Reshaping a minibinder against a Bacillota flavin reductase

The target was a flavin reductase from Bacillota: MNILVLNGSPRPNGNTAAMVEAFANGAGQSGHRVVIVNVCQKKIAGCLGCEYCHNEGKGTCIQKDDMQDIYPHLEEADMIVLASPVYYHSFTGQLQCAINRIYALDKPKHLKKAALILSSGSDHVYSGAIYEYQNSFLNYLKLEDMGIFTAYGKQNKSDEKLKELRMFGESLKEVYPAI

The starting design was a 65-residue minibinder: GVEKLRKLVSKDSIITDKQLKRIDKFLKDFYPDLSPDQIKSIRLVGDVVSIERKDGTIINNRLPN

Folding the sequences together gives this model.
């Protein structure tokens, strides 16, 4: 299947990036196509609330920033993975902007599945990000939860955690039924 | 070609000339509009190639055959 990872980490070699790389390698071993977007390397503004995309724009956002590079991947994806360090008990601001801009597509037409990858210094800081993931992606977009993966403190970049993410990626089955 | 791709191989990745030819064919077959000038780095772990583009996008795929 086609998998889109939105990585909200501003650190290219940080804890979140390591988990994303392990996941992507595992999913690739099982034949999935994974596209990873490092959102902090993009210039993406938040949604303007203008409703242009649902009216005159006919599914196209009026803002011609780097979110335009992501829309094709959203349209092709069978599965989305949100990946972020925990900043103030939630996603990074850059990832939040990209999430808000998904609104232009209503529900991406092939999107069926989601997963969440979070890194932090401390345990017990995930409830805000998990609440948004469950309500916005699972409930509102009607996506199947494929799993929530967290790492804190010394778990970050541990062999055990990276193996867990790789095995999760390997375990993913094809979205398409046998025809 | 492959000489341009060799310079893009990440220092922490060991890629043989045979594997590099497979990566070149993969890019030509599936990403014909992606030039080497748009690529920041290439890594291979097992059969899975990761192509990091300069625009912050990573393509991650099992190499064919």
């Amino acid at each position: 299947m086609n998998i889109l990872v939105l990585n909200g980490s501003p650190r290219p070699n940080g804890n979140t990036a390591a988990m994303v790389e392990a996941f992507a390698n595992g999913a690739g071993q099982s034949g999935h196509r994974v596209v990873i977007v490092n959102v902090c390397q993009k210039k993406i503004a938040g949604c303007l609330g203008c409703e242009y995309c649902h009216n005159e724009g006919k599914g196209t956002c009026i803002q011609k920033d780097d979110m335009q590079d992501i829309y094709p991947h959203l349209e092709e994806a069978d599965m989305i993975v949100l990946a972020s360090p925990v900043y103030y008990h939630s996603f990074t601001g850059q990832l939040q902007c990209a999430i808000n801009r998904i609104y232009a597509l209503d529900k991406p037409k092939h999107l069926k599945k989601a997963a969440l990858i979070l890194s932090s210094g401390s345990d017990h800081v995930y409830s805000g990000a998990i609440y948004e993931y469950q309500n916005s992606f699972l409930n509102y977009l009607k996506l199947e939860d494929m799993g929530i993966f967290t790492a804190y403190g010394k778990q970050n970049k541990s062999d055990e955690k990276l193996k867990e993410l790789r095995m999760f990626g390997e375990s993913l089955k094809e979205v398409y039924p046998a025809i | 070609g492959v000489e341009k791709l060799r310079k893009l191989v990440s220092k922490d990745s060991i890629i043989t000339d045979k594997q590099l030819k497979r990566i070149d064919k993969f890019l030509k077959d599936f990403y014909p509009d992606l030039s080497p000038d748009q690529i920041k780095s290439i890594r291979l772990v097992g059969d899975v190639v990761s192509i990091e583009r300069k625009d912050g996008t990573i393509i991650n795929n099992r190499l064919p055959n």

The site comprised an exposed target strand from Arg33 to Asn38, a neighboring helix bearing Ala24, Asn25, Gly28 and Gln29, and a patch around Lys42. The binder's third strand paired with the target strand through backbone hydrogen bonds, while side chains from its first two strands met the helix. All structures and binding effects here were computed, not measured, and may be mistaken. Each round made substitutions in the binder and was compared with the reference, the best design up to then.

1. Ile58→Val shortened a third-strand residue that paired backbones with the target's Ile36 and packed against it. The variant was predicted to bind more tightly and became the reference. Valine kept both contacts, the binder's Gly56 gained a hydrogen bond to target Asn38, and its Asn60 traded one with target Ala24 for one with Val34. The smaller side chain may have let the strands settle together.

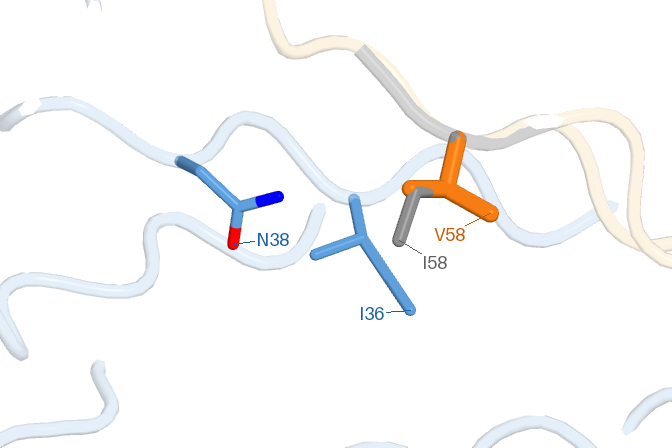
Ile58→Val beside target Ile36 and Asn38, with the old side chain in gray, the new one in orange and target residues in blue. Throughout, dashed lines are the polar contacts of just the one model drawn; the text goes by what most predictions agree on, which may be fewer bonds.

2. Asn60→Tyr replaced a third-strand residue that hydrogen-bonded to the target's Val34 and packed on it and Ala24. Predicted binding was about the same, and the reference stayed. The ring lay against target Ala24, Asn25 and Ile36 with the backbone pairing intact, but the binder's Val45 lost its hold on Asn25 and Val58 its packing on Ile36. Gains and losses perhaps canceled.

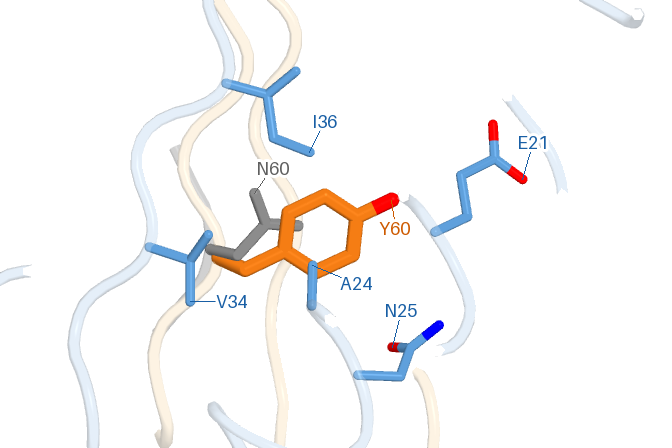
Asn60→Tyr with target Ala24, Asn25, Val34 and Ile36.

3. Val48→Gln and Asn60→Gln came together. Val48, on the second strand, had rested on the target helix at Asn25, Gly28 and Gln29, and Asn60 on Ala24 and Val34. The pair was expected to make a far weaker binder. The pose changed, with Gln48 hydrogen-bonding to target Lys42, Asp66 and Asp69, and Gln60 pairing with Ile36 and Asn38. The longer polar side chains may have fitted the original site poorly.

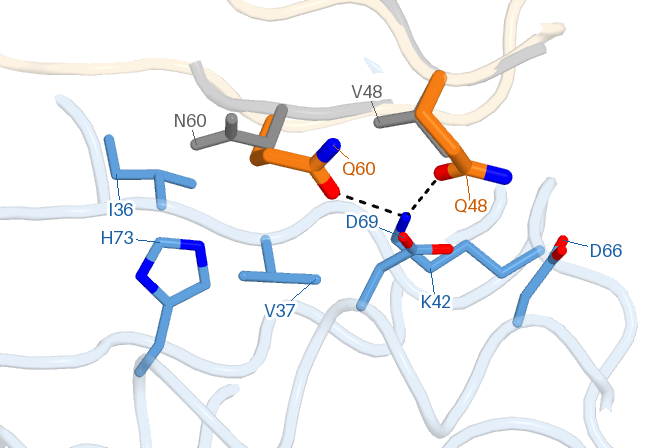
Val48→Gln and Asn60→Gln near target Ile36, Lys42, Asp66 and Asp69, with the old binder laid onto the new pose.

4. Asn61→Ile put a branched hydrocarbon where the third strand packed on the target's Arg33. This was predicted to destabilize the complex severely, and no reliable binding arrangement emerged. Isoleucine generally suits strands, and the old contact did not explain so large a loss.

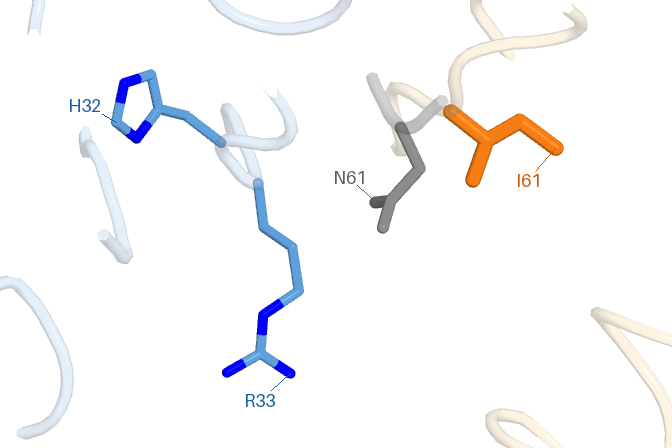
Asn61→Ile beside target His32 and Arg33, with the variant laid onto the earlier design's pose.

5. Arg62→Met changed a residue at the end of the third strand that hydrogen-bonded to the backbone of target Gln29. The variant was predicted to bind far worse and could not be placed with confidence. Arginine can donate hydrogen bonds to the free carbonyls at the end of a helix, an anchor that methionine presumably could not replace.

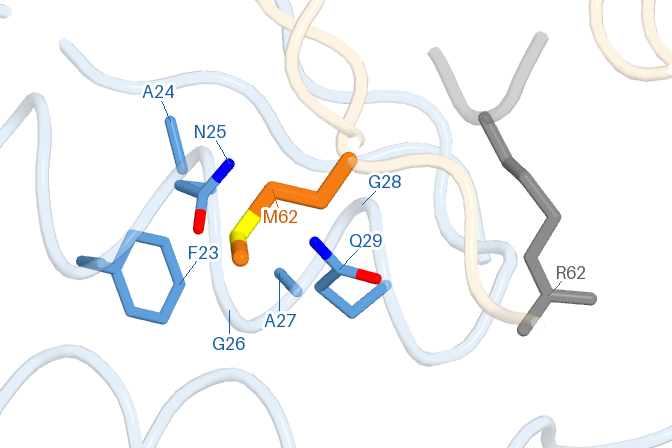
Arg62→Met near the target stretch from Phe23 to Gln29, with the variant laid onto the earlier design's pose.

6. Asp47→His, Thr57→Tyr and Arg62→Leu were combined. Asp47, in a loop, had grazed target Gln29; Thr57, on the third strand, had lightly touched Val35, Ile36, Val37, Lys42 and His73; and Arg62 had bonded to the Gln29 backbone. Much weaker binding was predicted, with no dependable pose. Losing the arginine was a plausible cause, though the other substitutions could have contributed.

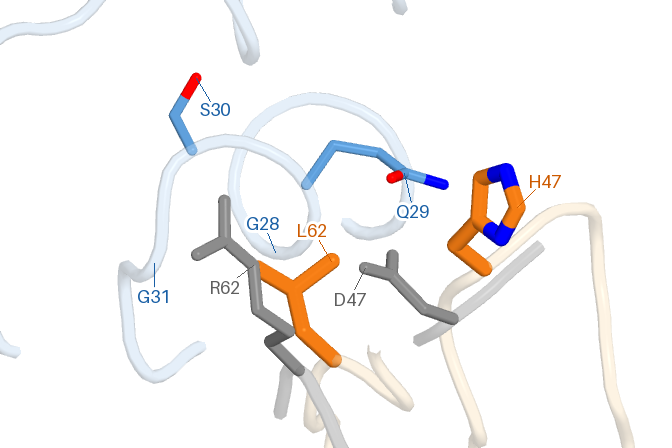
Arg62→Leu and Asp47→His near target Gly28 to Gly31, with the variant laid onto the earlier design's pose.

7. Thr57→Ile, Asn60→Tyr and Asn61→Ile all fell on the third strand. Thr57 had brushed the target around Val37 and Lys42, Asn60 had packed on Ala24 and Val34, and Asn61 on Arg33. The result was expected to be a stronger binder, and all three were carried forward. Ile57 packed on target Lys42, Tyr60 on Ala24, Asn25 and Ile36, and Ile61 on Arg33, although the binder's Val45 lost its hydrogen bond to Asn25 and Val58 its packing on Ile36. Greasy side chains can lie along the hydrocarbon stems of lysine and arginine, which may have helped. Yet Tyr60 alone had been neutral and Ile61 alone very unfavorable, so context evidently mattered, and no single substitution could take the credit.

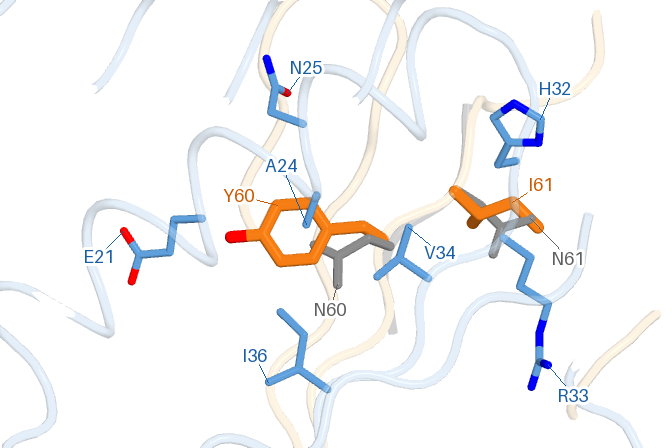
Asn60→Tyr and Asn61→Ile with target Ala24, Asn25, Arg33, Val34 and Ile36.

8. Arg62→Met was tried on the new reference, where the arginine still bonded to the backbone of target Gln29. The design was predicted to bind far more weakly. This time methionine packed against Gln29 but made no hydrogen bond, suggesting that nonpolar contact was a poor exchange for the charged donor.

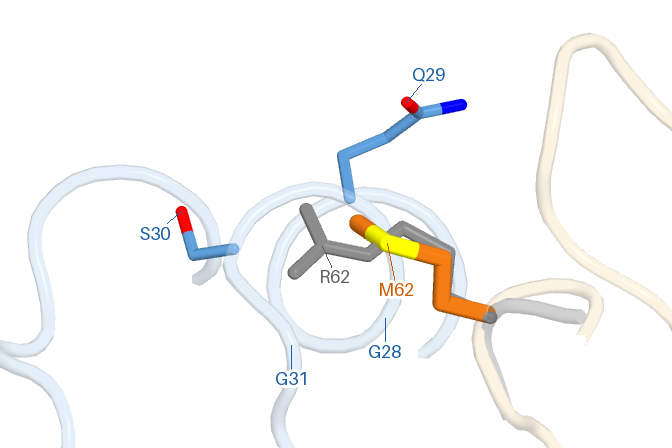
Arg62→Met beside target Gly28, Gln29, Ser30 and Gly31.

9. Tyr60→Arg replaced the ring that covered target Ala24, Asn25 and Ile36 from a position paired with Val34. The substitution was predicted to destabilize the complex greatly, leaving the pose uncertain. Since asparagine and tyrosine had both been tolerated, the trouble probably lay in fitting a long, charged side chain onto this partly nonpolar surface.

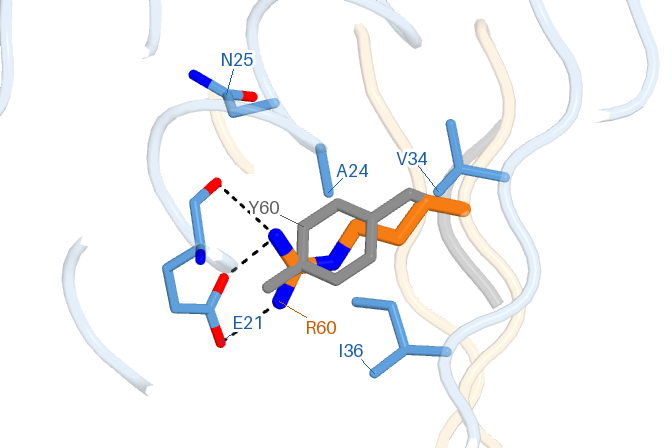
Tyr60→Arg with target Glu21, Ala24, Asn25, Val34 and Ile36.

10. Asp55→Asn, Gly56→Val and Arg62→Ala touched both ends of the third strand. Asp55, in the preceding loop, had made a salt bridge and a backbone hydrogen bond with target Lys42 while sitting near the like-charged Asp69. Gly56 had bonded to target Asn38, and Arg62 to Gln29. A far weaker binder was expected, and no convincing complex was found. Two charges were gone and valine may have crowded Asn38, but these effects could not be separated.

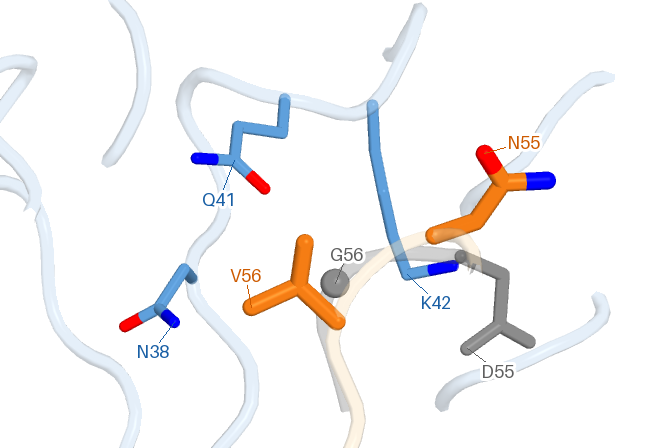
Gly56→Val and Asp55→Asn near target Asn38, Gln41 and Lys42.

11. Asp55→Glu and Ile57→Met altered two neighbors of the target's Lys42, one salt-bridged to it and the other packed against it. The pair was predicted to bind worse. Glu55 kept the backbone hydrogen bond but not the salt bridge, Met57 turned to target Val35, Val37 and His73, and the binder's Gly56 lost a hydrogen bond to Asn38. The new packing apparently did not repay the looser grip around Lys42.

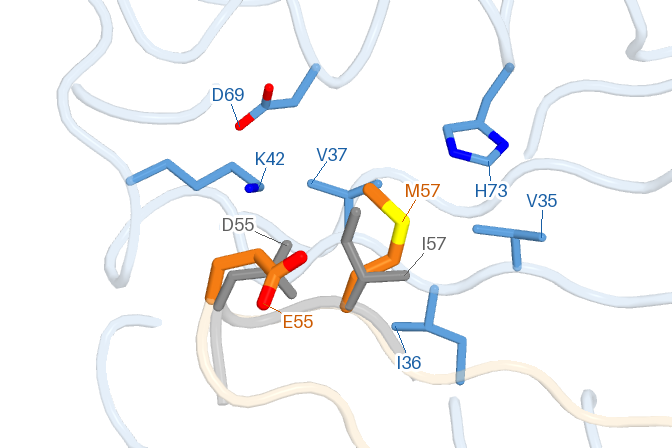
Asp55→Glu and Ile57→Met with target Val35, Val37, Lys42, Asp69 and His73.

12. Val45→Gln and Val48→Tyr enlarged two residues facing the target helix, where Val45 on the first strand packed on Asn25, and Val48 on Gly28 and Gln29. Binding was predicted to be much weaker, and the binder had no trustworthy placement. Gly28 lets a partner come very close to the helix, so extra bulk may have held the two apart.

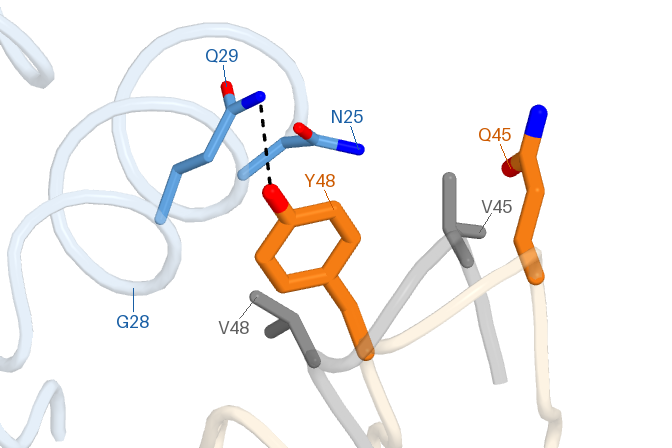
Val45→Gln and Val48→Tyr against target Asn25, Gly28 and Gln29.

13. Tyr31→Ile, Ile57→Leu and Arg62→Phe were made at once. The binder's Tyr31, in a loop, had hydrogen-bonded to target Arg33, while Ile57 packed on Lys42 and Arg62 bonded to Gln29. This combination was predicted to bind far worse, with its pose unresolved. Neither Ile31 nor Phe62 could offer the old side-chain hydrogen bonds, a possible reason, although no one substitution was isolated.

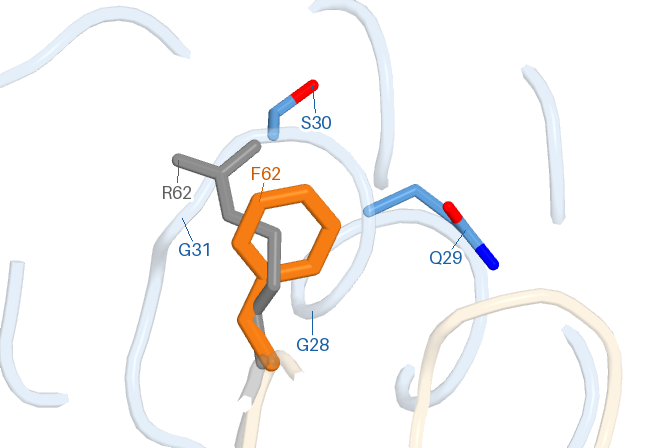
Arg62→Phe near target Gly28 to Gly31, with the variant laid onto the earlier design's pose.

14. Val48→Asn placed a polar group of similar size where valine sat on target Gly28 and Gln29. The variant was expected to be a much weaker binder. Asn48 did hydrogen-bond to target Asn25 and the Gln29 backbone and still touched Gly28, but the binder's Tyr60 lost its packing on Asn25. The new bonds may not have repaid the cost of taking an amide out of water.

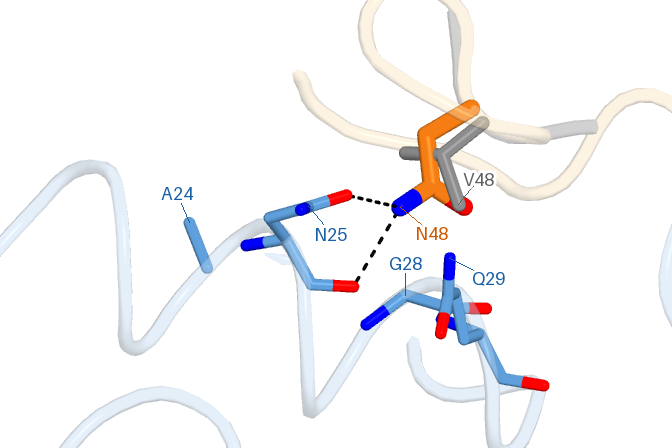
Val48→Asn with target Ala24, Asn25, Gly28 and Gln29.

15. Pro64→Lys changed a residue in the binder's tail that had no lasting contact with the target. Predicted binding was essentially unchanged, and proline was kept. Lysine found no steady partner either, which probably explained the indifference.

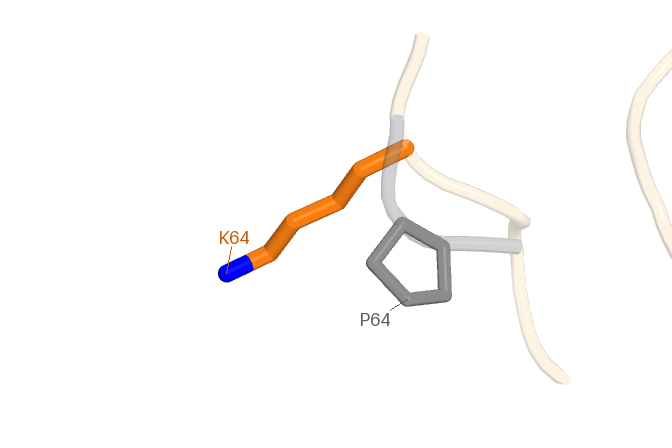
Pro64→Lys, with no target residue close enough to be drawn.

16. Val45→Asn and Glu52→Asp were paired. Val45 had packed on target Asn25, whereas Glu52, on the second strand, had no steady target contact. The design was predicted to bind more tightly and became the reference. Asn45 only grazed Asn25 and Asp52 stayed clear of the target, so the contacts did not explain the gain or show which substitution supplied it.

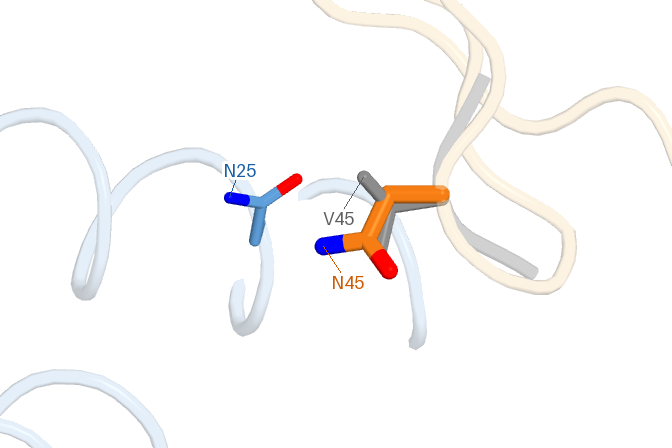
Val45→Asn beside target Asn25.

17. Phe30→Tyr and Val58→Leu changed a residue in the binder's second helix that skimmed target Arg33 and a strand residue paired with Ile36. They were predicted to leave the complex about as stable, and neither was kept. Tyr30 reached target Ile179, Leu58 packed on Ile36 and Tyr60 on Glu21, but Gly56 lost a hydrogen bond to Asn38. That bond had also been absent with isoleucine at 58, hinting that a larger residue there gained packing at its expense.

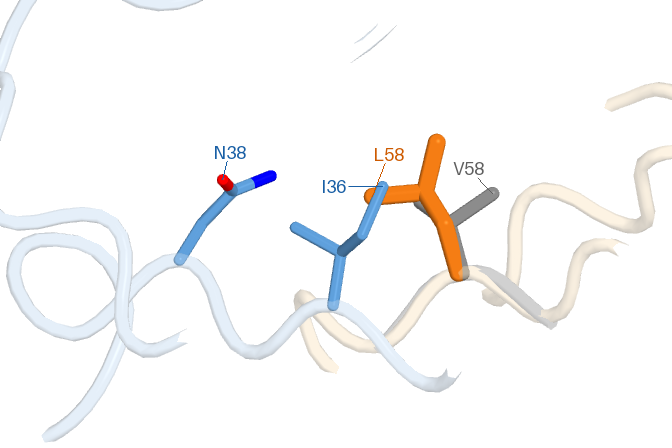
Val58→Leu with target Ile36 and Asn38.

18. Leu63→Ile swapped isomers at a tail position with no persistent target contact. The variant was expected to bind about equally well, and the reference stood. Isoleucine likewise stayed off the target, so it presumably had little to alter.

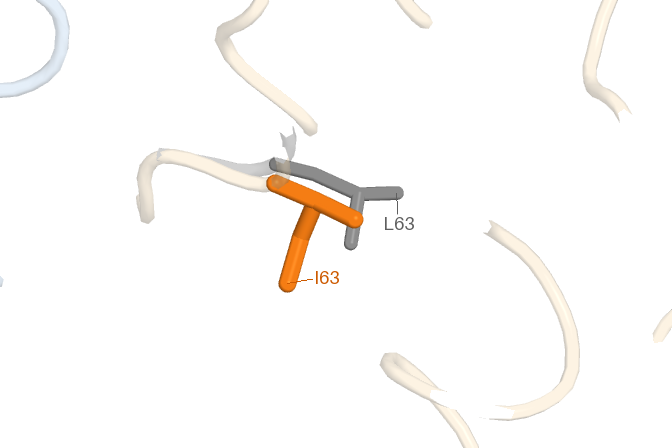
Leu63→Ile, with no target residue near enough to be shown.

The best design overall came from round 16 and carried Val45→Asn, Glu52→Asp, Thr57→Ile, Ile58→Val, Asn60→Tyr and Asn61→Ile. It was predicted to bind far more tightly than the start, with a confidently modelled interface.

Its sequence was: GVEKLRKLVSKDSIITDKQLKRIDKFLKDFYPDLSPDQIKSIRLNGDVVSIDRKDGIVIYIRLPN

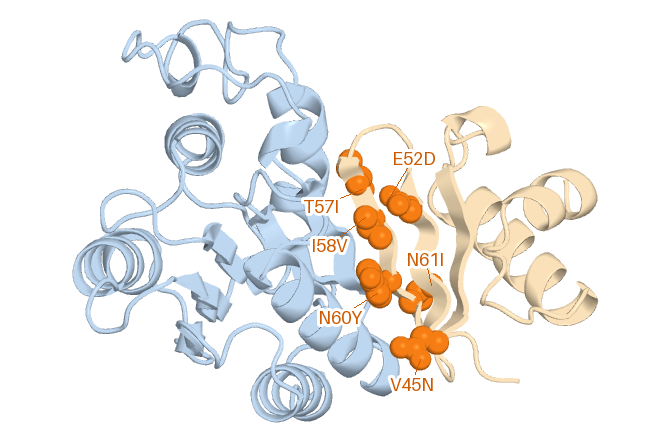
The whole final complex, with the target in pale blue, the binder in pale orange and side chains that differ from the start as orange spheres.

For this target, the predictions favored a binder strand whose positions 56, 58 and 60 paired backbones with target Asn38, Ile36 and Val34. Glycine at 56 and a compact valine at 58 suited that pairing, though leucine at 58 was tolerated alongside another substitution. Tyrosine at 60 covered the surface between target helix and strand, and was favored as a set with isoleucines at 57 and 61.

Around the strand, the predictions favored a short acidic residue at binder position 55 for the target's Lys42, and a small nonpolar one at 48 against Gly28 and Gln29. They also favored arginine at 62, which bonded to the target's Gln29 backbone in earlier designs and packed on Gly31 in the final one; every variant lacking it was predicted to bind far worse. The things to avoid were an uncharged, nonpolar residue at 62, polar or bulky side chains at 48, arginine at 60, and isoleucine at 61 without its companions. Substitutions at tail positions 63 and 64 made little predicted difference.